Designing a nanobody against a YlxR domain-containing protein

The target is a YlxR domain-containing protein from Bacillota: MKVRKMPLRKCIGCMESKPKKELIRIVRSKDGEMKLDVTGKSAGRGAYICNDMDCFKKMHKKKGLNKAFQQEVDEAIYKQLQEELIKNGE

The starting nanobody, numbered sequentially along the chain like the target, is: QVKLEESGGGLVQAGRSLRLSCAASEHLDSFYSIGWFRQAPGKERESVAVIFGRGGSISYADSVKGRFTISRDNAKKTLYLQMNSLKPEDTAVYYCAAVPRGGWWKASWGQGTQVTVSS

Computed backbone of the complex, before any changes:
Amino acid sequence: MKVRKMPLRKCIGCMESKPKKELIRIVRSKDGEMKLDVTGKSAGRGAYICNDMDCFKKMHKKKGLNKAFQQEVDEAIYKQLQEELIKNGE
Amino acid sequence: QVKLEESGGGLVQAGRSLRLSCAASEHLDSFYSIGWFRQAPGKERESVAVIFGRGGSISYADSVKGRFTISRDNAKKTLYLQMNSLKPEDTAVYYCAAVPRGGWWKASWGQGTQVTVSS
């Protein structure tokens, strides 16, 4: 018998596990490029964050994207993510 | 590859103004975002002012609100930063950066221009 598992993911800001649908997915391509994955279907490695500016600030201070994707992440990319979170919170 | 070149930096007394320019190899509305970043000695690079092409919204760092104004001239492919009421804390290398449209974010950077504000 196969038990259906609720998909949980850890927010890279507050580090709490939450249902995947409550989180914003950032996706990284094999070439190291990033974007916001609004559909949840973009191919690539995913990292998840609450749609919450406090979580963004926590993640930014500890370089959470660098850790999650094991690469250097430009400050311009962090700024782009921040702006997208503001827009999605409207 | 997008090319960006900053100019207009220099040594200036506190309270005075400078205007930075960033010449781009492409029209500015081809970017998701284009803006100014700075890095002071011993500090991490931080955003200063950014224009987001979707919707045209502008974001300023709290430390520069009311003093700095970002603007663009698409016909000249040039981004500007008007820096008024400069403080010694504004001393940094200022960089222009752009994130192109096309879904995947990858920043292009200029070489930077030094701004030094003396007391």
């Amino acid at each position: 018998m196969k038990v259906r598992k609720m998909p949980l993911r850890k927010c890279i800001g507050c580090m709490e596990s939450k249902p995947k649908k409550e989180l914003i997915r950032i996706v990284r391509s094999k070439d190291g490029e990033m974007k916001l994955d609004v559909t949840g279907k973009s191919a690539g490695r995913g990292a998840y964050i609450c749609n919450d500016m406090d979580c963004f600030k926590k993640m930014h201070k500890k370089k959470g994207l660098n850790k999650a994707f094991q690469q250097e992440v430009d400050e311009a990319i962090y700024k782009q993510l921040q702006e997208e979170l503001i827009k999605n919170g409207e | 590859q997008v090319k960006l070149e900053e100019s207009g930096g220099g040594l200036v007394q506190a309270g005075r103004s400078l205007r930075l320019s960033c010449a781009a190899s492409e029209h500015l509305d081809s970017f998701y975002s284009i803006g100014w970043f700075r890095q002071a000695p011993g500090k991490e690079r931080e955003s200063v002012a950014v224009i987001f092409g979707r919707g045209g919204s502008i974001s300023y760092a709290d430390s520069v609100k009311g003093r700095f104004t970002i603007s663009r001239d698409n016909a000249k492919k040039t981004l500007y930063l008007q820096m008024n009421s400069l403080k010694p804390e504004d001393t940094a290398v200022y960089y222009c950066a752009a994130v192109p449209r096309g879904g995947w974010w990858k920043a292009s950077w200029g070489q930077g221009t030094q701004v030094t504000v003396s007391s």

All structures and effects here come from prediction, and none has been confirmed by experiment.

Problem: What happens when the starting nanobody takes Phe52 to Trp in CDR2 and Ala97 to His in CDR3?

Solution: The calculation strongly disfavors the pair, so the starting design remains the reference for comparison. Phe52 lies against the target's helical Lys79, Gln80 and Glu83, while Ala97 grazes target Ala76. The variant cannot be placed reliably on the target. Both side chains grow, so crowding is plausible, but neither can be singled out.

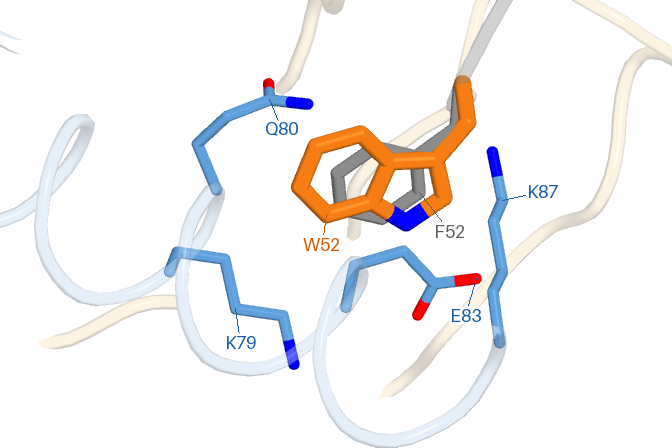
Phe52 to Trp, overlaid on the reference pose near target Lys79, Gln80, Glu83 and Lys87, with the old side chain gray, the new one orange and target residues blue. In every panel, a dashed line is a polar contact in that particular model; only those that persist from model to model count as bonds in the text.

Problem: How does CDR1 respond to Tyr32 to Asn with Ser33 to Arg?

Solution: Computed binding goes down sharply. In the reference, Tyr32 rests on target Gln80 and Ser33 hydrogen bonds to it. The variant has no dependable pose. A long arginine may not fit where serine sits, though the loss of the ring could also matter.

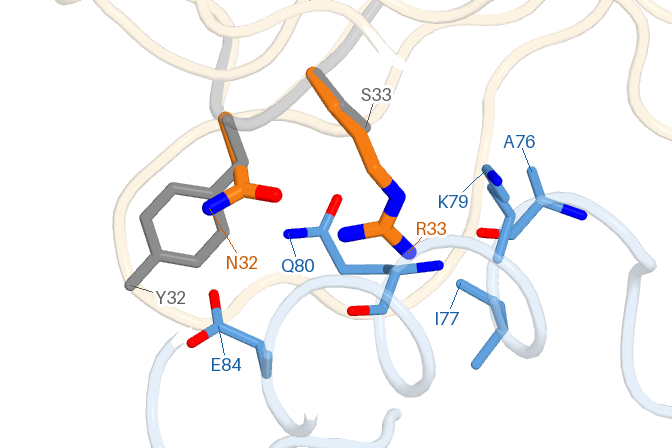
Tyr32 to Asn and Ser33 to Arg, overlaid on the reference pose near target Ala76, Ile77, Lys79, Gln80 and Glu84.

Problem: What does Tyr32 to Trp do on its own?

Solution: The predicted effect is neutral, and the reference stays. Tryptophan leans on target Gln80 just as tyrosine does, so the extra aromatic surface seems to find nothing more to do.

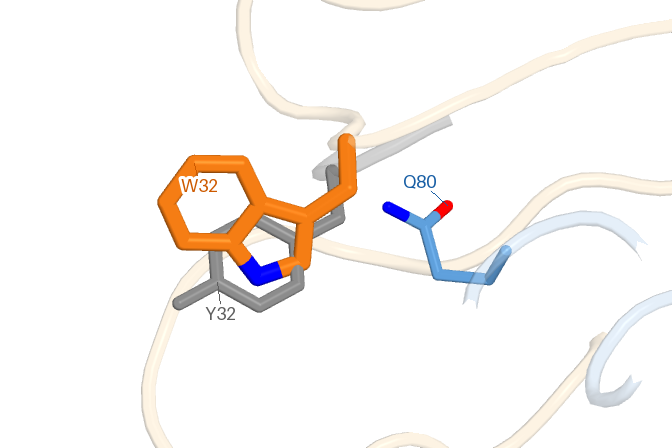
Tyr32 to Trp beside target Gln80.

Problem: How does Phe52 to Asn fare?

Solution: This design is predicted to bind more weakly. Where the ring covers target Lys79, Gln80 and Glu83, asparagine only brushes Gln80, Glu83 and Lys87. The hydrogen bond to Glu83 passes from binder Ser57 to Ser59, and binder Ala107 leaves target Asp74. A small polar group is probably a poor replacement for a ring lying across the stems of long side chains.

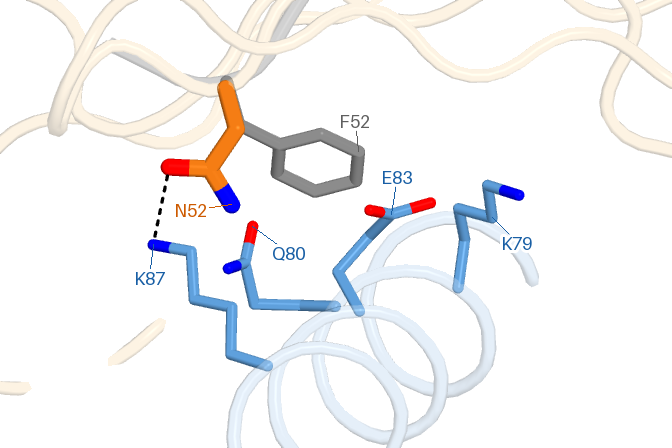
Phe52 to Asn near target Lys79, Gln80, Glu83 and Lys87.

Problem: What is the effect of Tyr32 to Arg?

Solution: The substitution is expected to help, and this design becomes the reference. Arginine keeps tyrosine's contact with target Gln80, so the contacts alone do not explain the gain. Its positive charge may suit the nearby target Glu84, although no salt bridge appears at this stage.

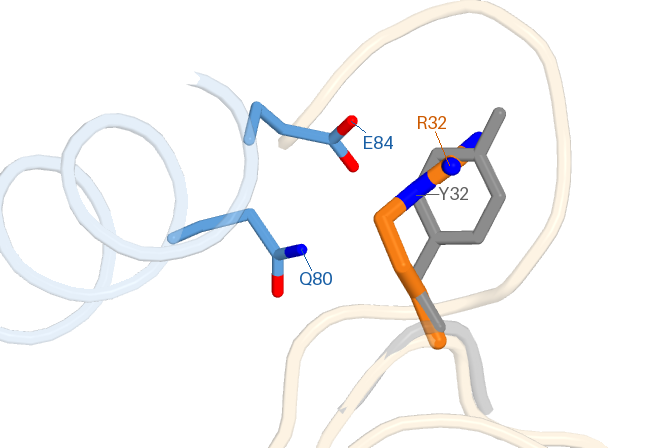
Tyr32 to Arg with target Gln80 and Glu84.

Problem: What comes of pairing Phe52 to Trp with Ser57 to Gly in CDR2?

Solution: The predicted effect is strongly negative. Tryptophan covers the same target residues as phenylalanine: Lys79, Gln80 and Glu83. Glycine gives up the faint contact Ser57 now has with Glu83, and binder Ser59 loses its hydrogen bond to Lys79. A bulkier ring or a more flexible loop could be responsible.

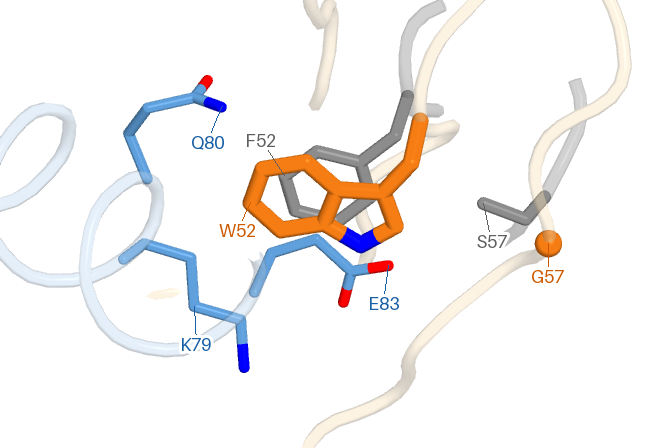
Phe52 to Trp and Ser57 to Gly near target Lys79, Gln80 and Glu83.

Problem: What about Val50 to Ala with Phe52 to Tyr, also in CDR2?

Solution: The pair is expected to hurt considerably. Both original residues press on target Lys79, and neither replacement does. Alanine has no lasting target contact, and tyrosine keeps only Gln80 and Glu83. Uncovering the lysine's hydrocarbon stem may account for the loss.

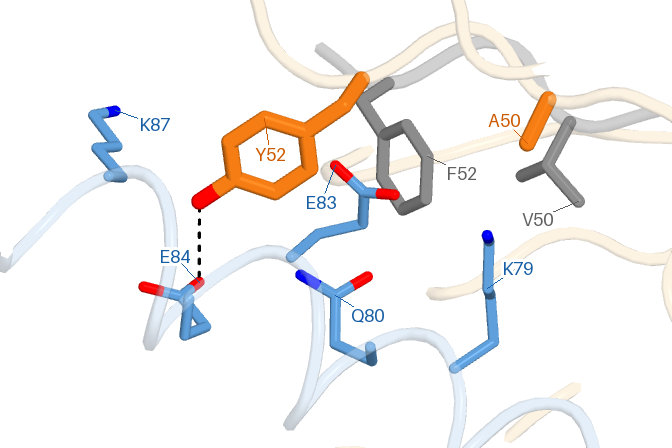
Val50 to Ala and Phe52 to Tyr near target Lys79, Gln80, Glu83, Glu84 and Lys87.

Problem: How does the nanobody respond to Ser57 to Arg in CDR2 and Gly103 to Pro in CDR3?

Solution: Computed binding goes up, and both substitutions enter the reference. Serine hardly reaches target Glu83, whereas arginine lies against it and forms a salt bridge. Gly103 skims target Met34 and Lys35, and proline skims only Lys35. The charge pair is the visible gain, but proline may also stiffen CDR3, so the credit cannot be divided.

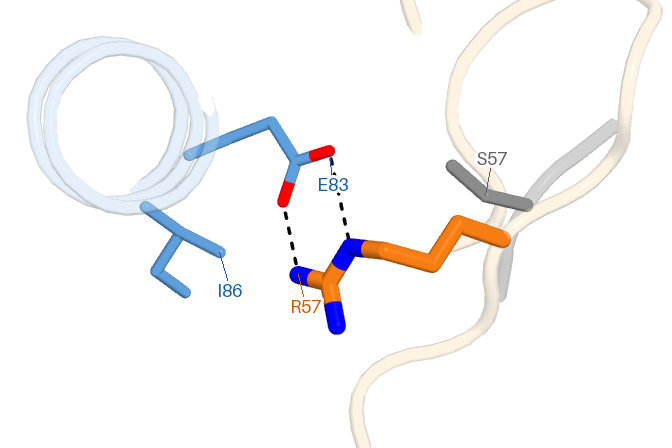
Ser57 to Arg with target Glu83 and Ile86.

Problem: What follows from Ala97 to Asp and Lys106 to Tyr in CDR3?

Solution: This design is heavily disfavored by the calculation. In the reference, Ala97 just reaches target Ala76 and Lys106 lies against target Glu33. No trustworthy pose emerges for the variant. Placing an acid by a nonpolar residue could be costly, as could removing a positive charge beside a glutamate.

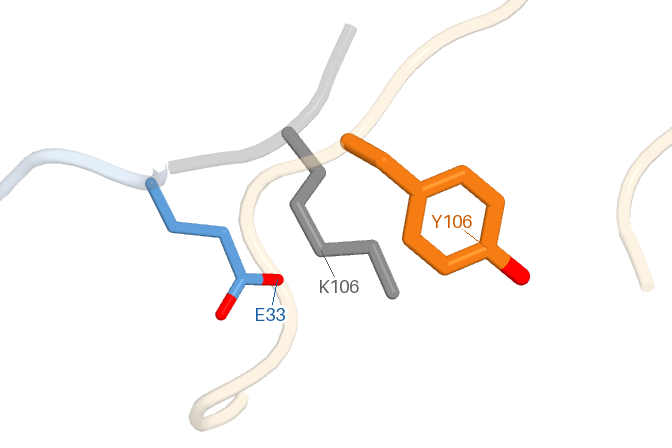
Lys106 to Tyr, overlaid on the reference pose beside target Glu33.

Problem: What does Phe52 to Leu do?

Solution: Computed binding goes down. Leucine holds on to target Glu83 but lets go of Lys79 and Gln80. Together with the asparagine result, this suggests that the position needs the reach and flat face of phenylalanine, and that being hydrophobic is not enough.

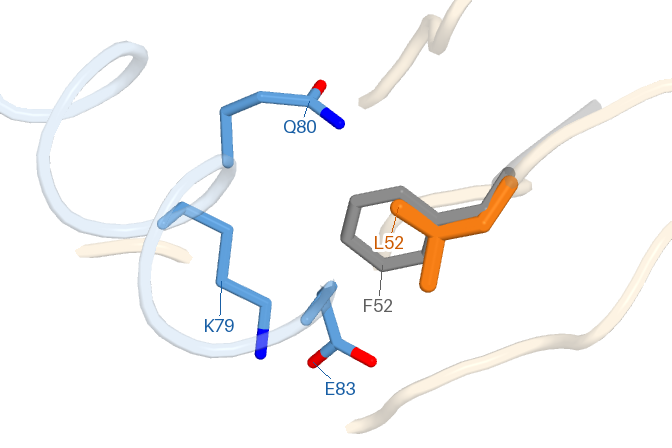
Phe52 to Leu near target Lys79, Gln80 and Glu83.

Problem: How does Gly55 to Ser in CDR2 compare with the reference?

Solution: The predicted effect is negative. Neither residue keeps a regular contact with the target, so the interface offers no explanation. Glycine may allow a backbone turn that serine adopts less easily.

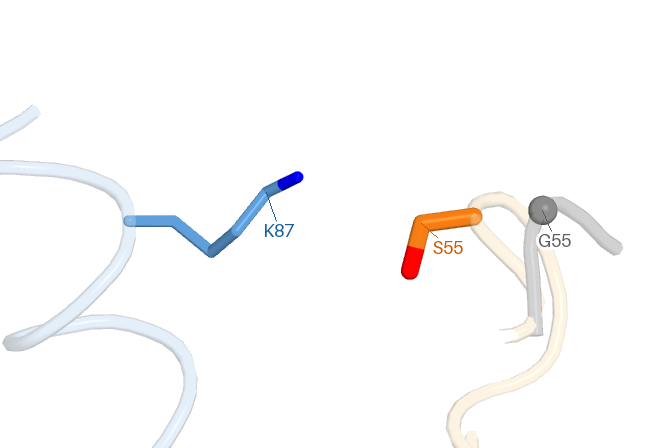
Gly55 to Ser near target Lys87, with the reference binder overlaid on the new pose.

Problem: What happens with Phe52 to Tyr and Pro103 to Phe together?

Solution: The design is predicted to bind much more weakly. Tyrosine retains target Gln80 and Glu83 but loses Lys79, while Phe103 trades proline's light touch on target Lys35 for equally faint ones on Gly32 and Ile77.

The whole pose shifts. Binder Arg32 gains a salt bridge to target Glu84, Ser59 a hydrogen bond to Glu83, and Val99 a contact with Ala76. However, binder Val50 leaves Lys79, and Trp104 leaves the target's strand residues Val27 and Ser29. The new contacts apparently do not make up for the lost packing.

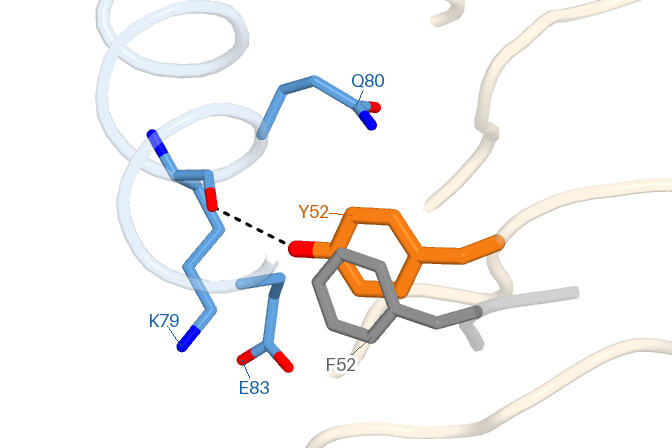
Phe52 to Tyr near target Lys79, Gln80 and Glu83.

Problem: What is the result of Arg57 to Asp with Ala107 to Gly in CDR3?

Solution: Computed binding drops steeply. Aspartate replaces the salt bridge to target Glu83 with a close approach of like charges, though it does pair with target Lys87. Glycine exchanges alanine's packing on target Asp74 for a backbone hydrogen bond. Repulsion is a likely contributor, but the lost methyl group may count too.

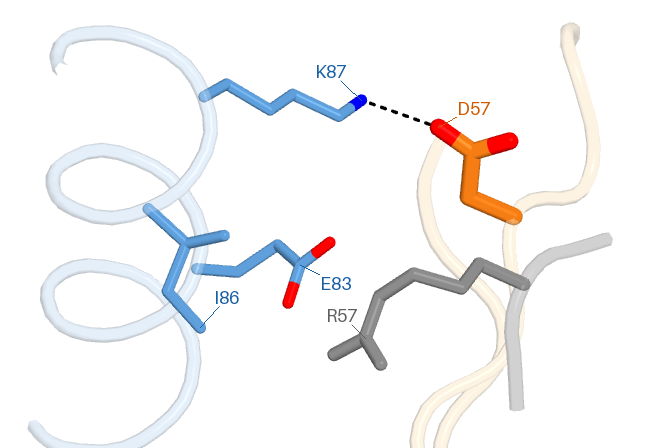
Arg57 to Asp with target Glu83, Ile86 and Lys87.

Problem: How do Arg32 to Gly and Phe52 to Tyr fare as a pair?

Solution: They are expected to hurt. Glycine keeps only a trace of arginine's contact with target Gln80. Tyrosine also leaves Gln80, but lies on Lys79 and Glu83 and hydrogen bonds to the Lys79 backbone. Binder Val99 picks up target Ala76 and Gln80, while Val50 and Ser59 both lose hold of Lys79. Every design with Tyr52 falls behind, but each carries another substitution, so tyrosine's own share is uncertain.

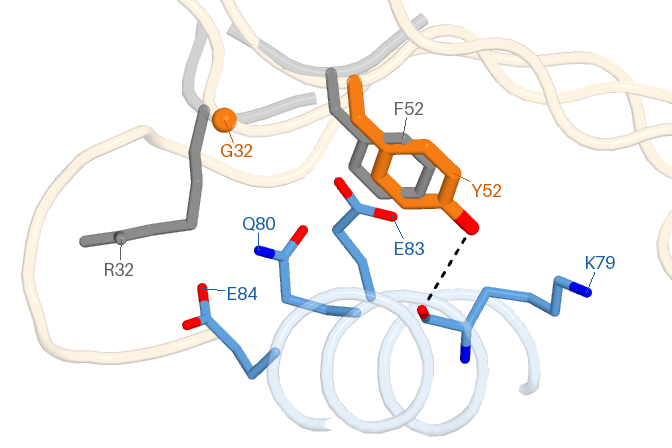
Arg32 to Gly and Phe52 to Tyr near target Lys79, Gln80, Glu83 and Glu84.

Problem: What do Val50 to Asp in CDR2 and Trp104 to Tyr in CDR3 do?

Solution: The calculation disfavors them. Aspartate still sits against target Lys79, but forms no salt bridge. Trp104 spreads over the target's strands, and the smaller tyrosine keeps Ser29, Glu33, Met34 and Lys35 while losing Val27 and Arg28. Binder Ala107 also slips off target Asp74. Thinner coverage of the strands or a poorly compensated charge could explain the decline.

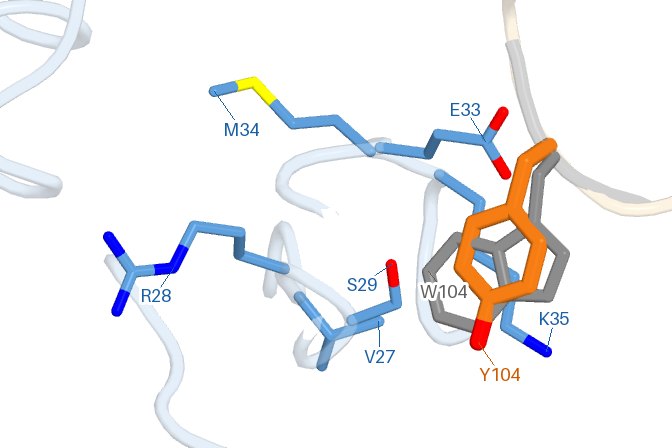
Trp104 to Tyr with target Val27, Arg28, Ser29, Glu33, Met34 and Lys35.

Problem: What is the effect of Ser33 to Thr in CDR1 with Ala107 to Pro in CDR3?

Solution: This design is predicted to bind more tightly and takes over as the reference. Threonine preserves serine's hydrogen bond to target Gln80. Alanine rests only on target Asp74, whereas proline also reaches Ala76 and Ile77 in the helix. Binder Val50 adds target Glu83, and Phe52 moves from Lys79 and Gln80 to Glu84 and Lys87. Proline's ring plausibly fills a nonpolar patch, though threonine may contribute as well.

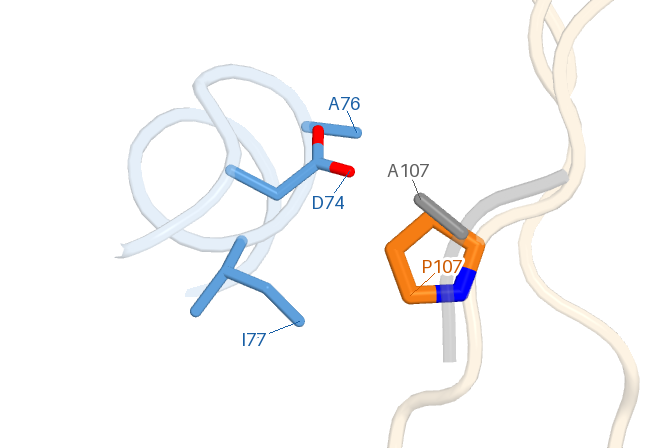
Ala107 to Pro with target Asp74, Ala76 and Ile77.

Problem: What happens with Gly53 to Leu in CDR2 and Trp105 to Leu in CDR3?

Solution: The predicted effect is large and negative. Position 53 has no stable target contact either way. Trp105 sits between the target's strand (Met34, Lys35, Leu36) and helix (Ile77, Gln80, Leu81, Glu84), with a hydrogen bond between its backbone and that of Met34. Leucine keeps that bond but no longer reaches Leu36 or Glu84. Binder Phe52 slides back from Glu84 and Lys87 to Lys79, and Val50 loses Glu83.

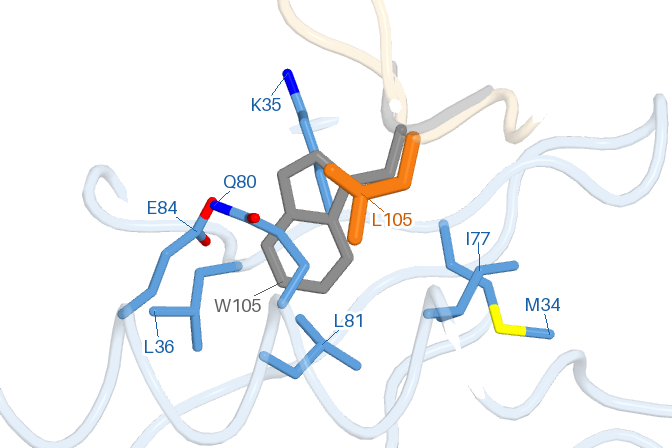
Trp105 to Leu among target Met34, Lys35, Leu36, Ile77, Gln80, Leu81 and Glu84.

Problem: And what does Trp105 to Leu do alone?

Solution: Computed binding again falls far below the reference. The same contacts with target Leu36 and Glu84 disappear, and binder Val50 and Phe52 rearrange in the same way. This substitution is therefore enough for a large loss. Since the backbone hydrogen bond survives, the likely cause is that leucine underfills the space between strand and helix.

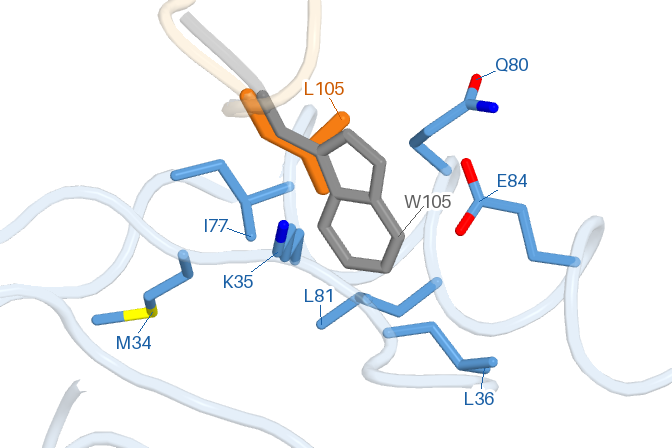
Trp105 to Leu as a single substitution, with target Met34, Lys35, Leu36, Ile77, Gln80, Leu81 and Glu84.

Problem: How does Gly55 to Ser combine with Trp105 to Leu?

Solution: The combination is expected to hurt badly. Serine brushes target Glu83, which glycine does not, but leucine again misses Leu36 and Glu84. Binder Phe52 regains target Lys79, while Arg32 loses Gln80, framework Phe37 loses Lys79 and Val50 loses Glu83. The missing tryptophan probably dominates, given its effect alone.

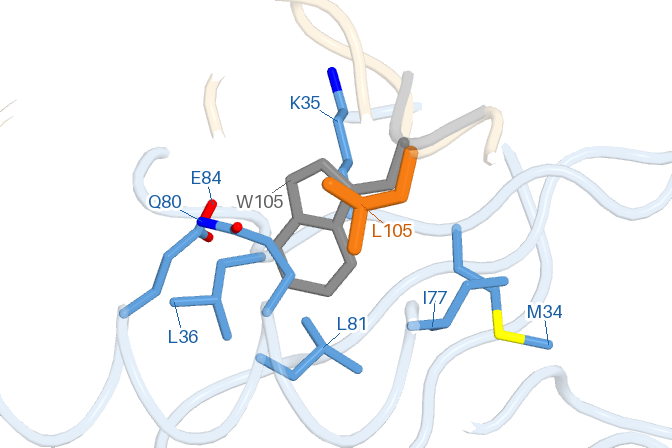
Trp105 to Leu near target Met34, Lys35, Leu36, Ile77, Gln80, Leu81 and Glu84.

The best design overall carries Tyr32 to Arg, Ser33 to Thr, Ser57 to Arg, Gly103 to Pro and Ala107 to Pro. It is predicted to bind much more tightly than the starting nanobody, with a confidently modelled interface.

Its sequence is: QVKLEESGGGLVQAGRSLRLSCAASEHLDSFRTIGWFRQAPGKERESVAVIFGRGGRISYADSVKGRFTISRDNAKKTLYLQMNSLKPEDTAVYYCAAVPRGPWWKPSWGQGTQVTVSS

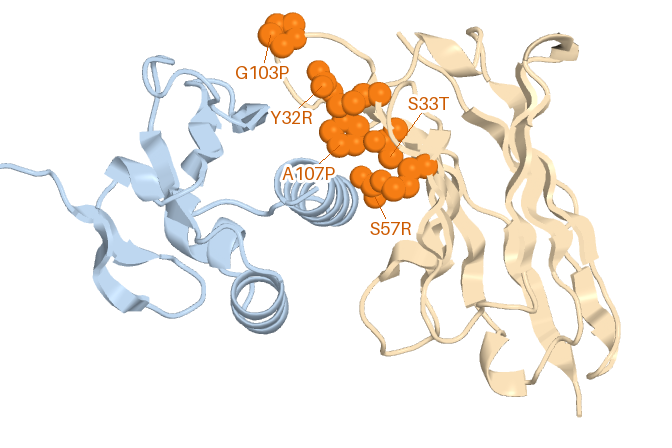
The whole final complex, with the target pale blue, the binder pale orange and the side chains that differ from the start as orange spheres.

For this target, the predictions favor large aromatic side chains in CDR3: Trp105 between strand and helix, and Trp104 across the strands, though the latter is never changed alone. Along the helix they favor phenylalanine at binder position 52, supported by nonpolar Val50, a small hydroxyl at 33 for target Gln80, and a compact proline at 107 against target Asp74, Ala76 and Ile77.

They also favor positive charges facing the target's glutamates. In the final model, binder Arg32 pairs with Glu84, Arg57 with Glu83 and Glu90, and Lys106 with Glu33. Binder Ser59 hydrogen bonds to target Lys79 and Glu83. The untested framework contacts complete the interface, with Phe37 and Ser47 on the target's helix, Glu44 paired with Lys63, and Trp109 hydrogen bonded to Asp74.

The clearest things to avoid, by these predictions, are shrinking Trp105 or Phe52 and replacing Gly55 with serine. On weaker evidence from paired substitutions, the calculation also disfavors larger rings at 52, an acid at 50 or 57, and bulkier residues such as arginine at 33 or histidine and aspartate at 97.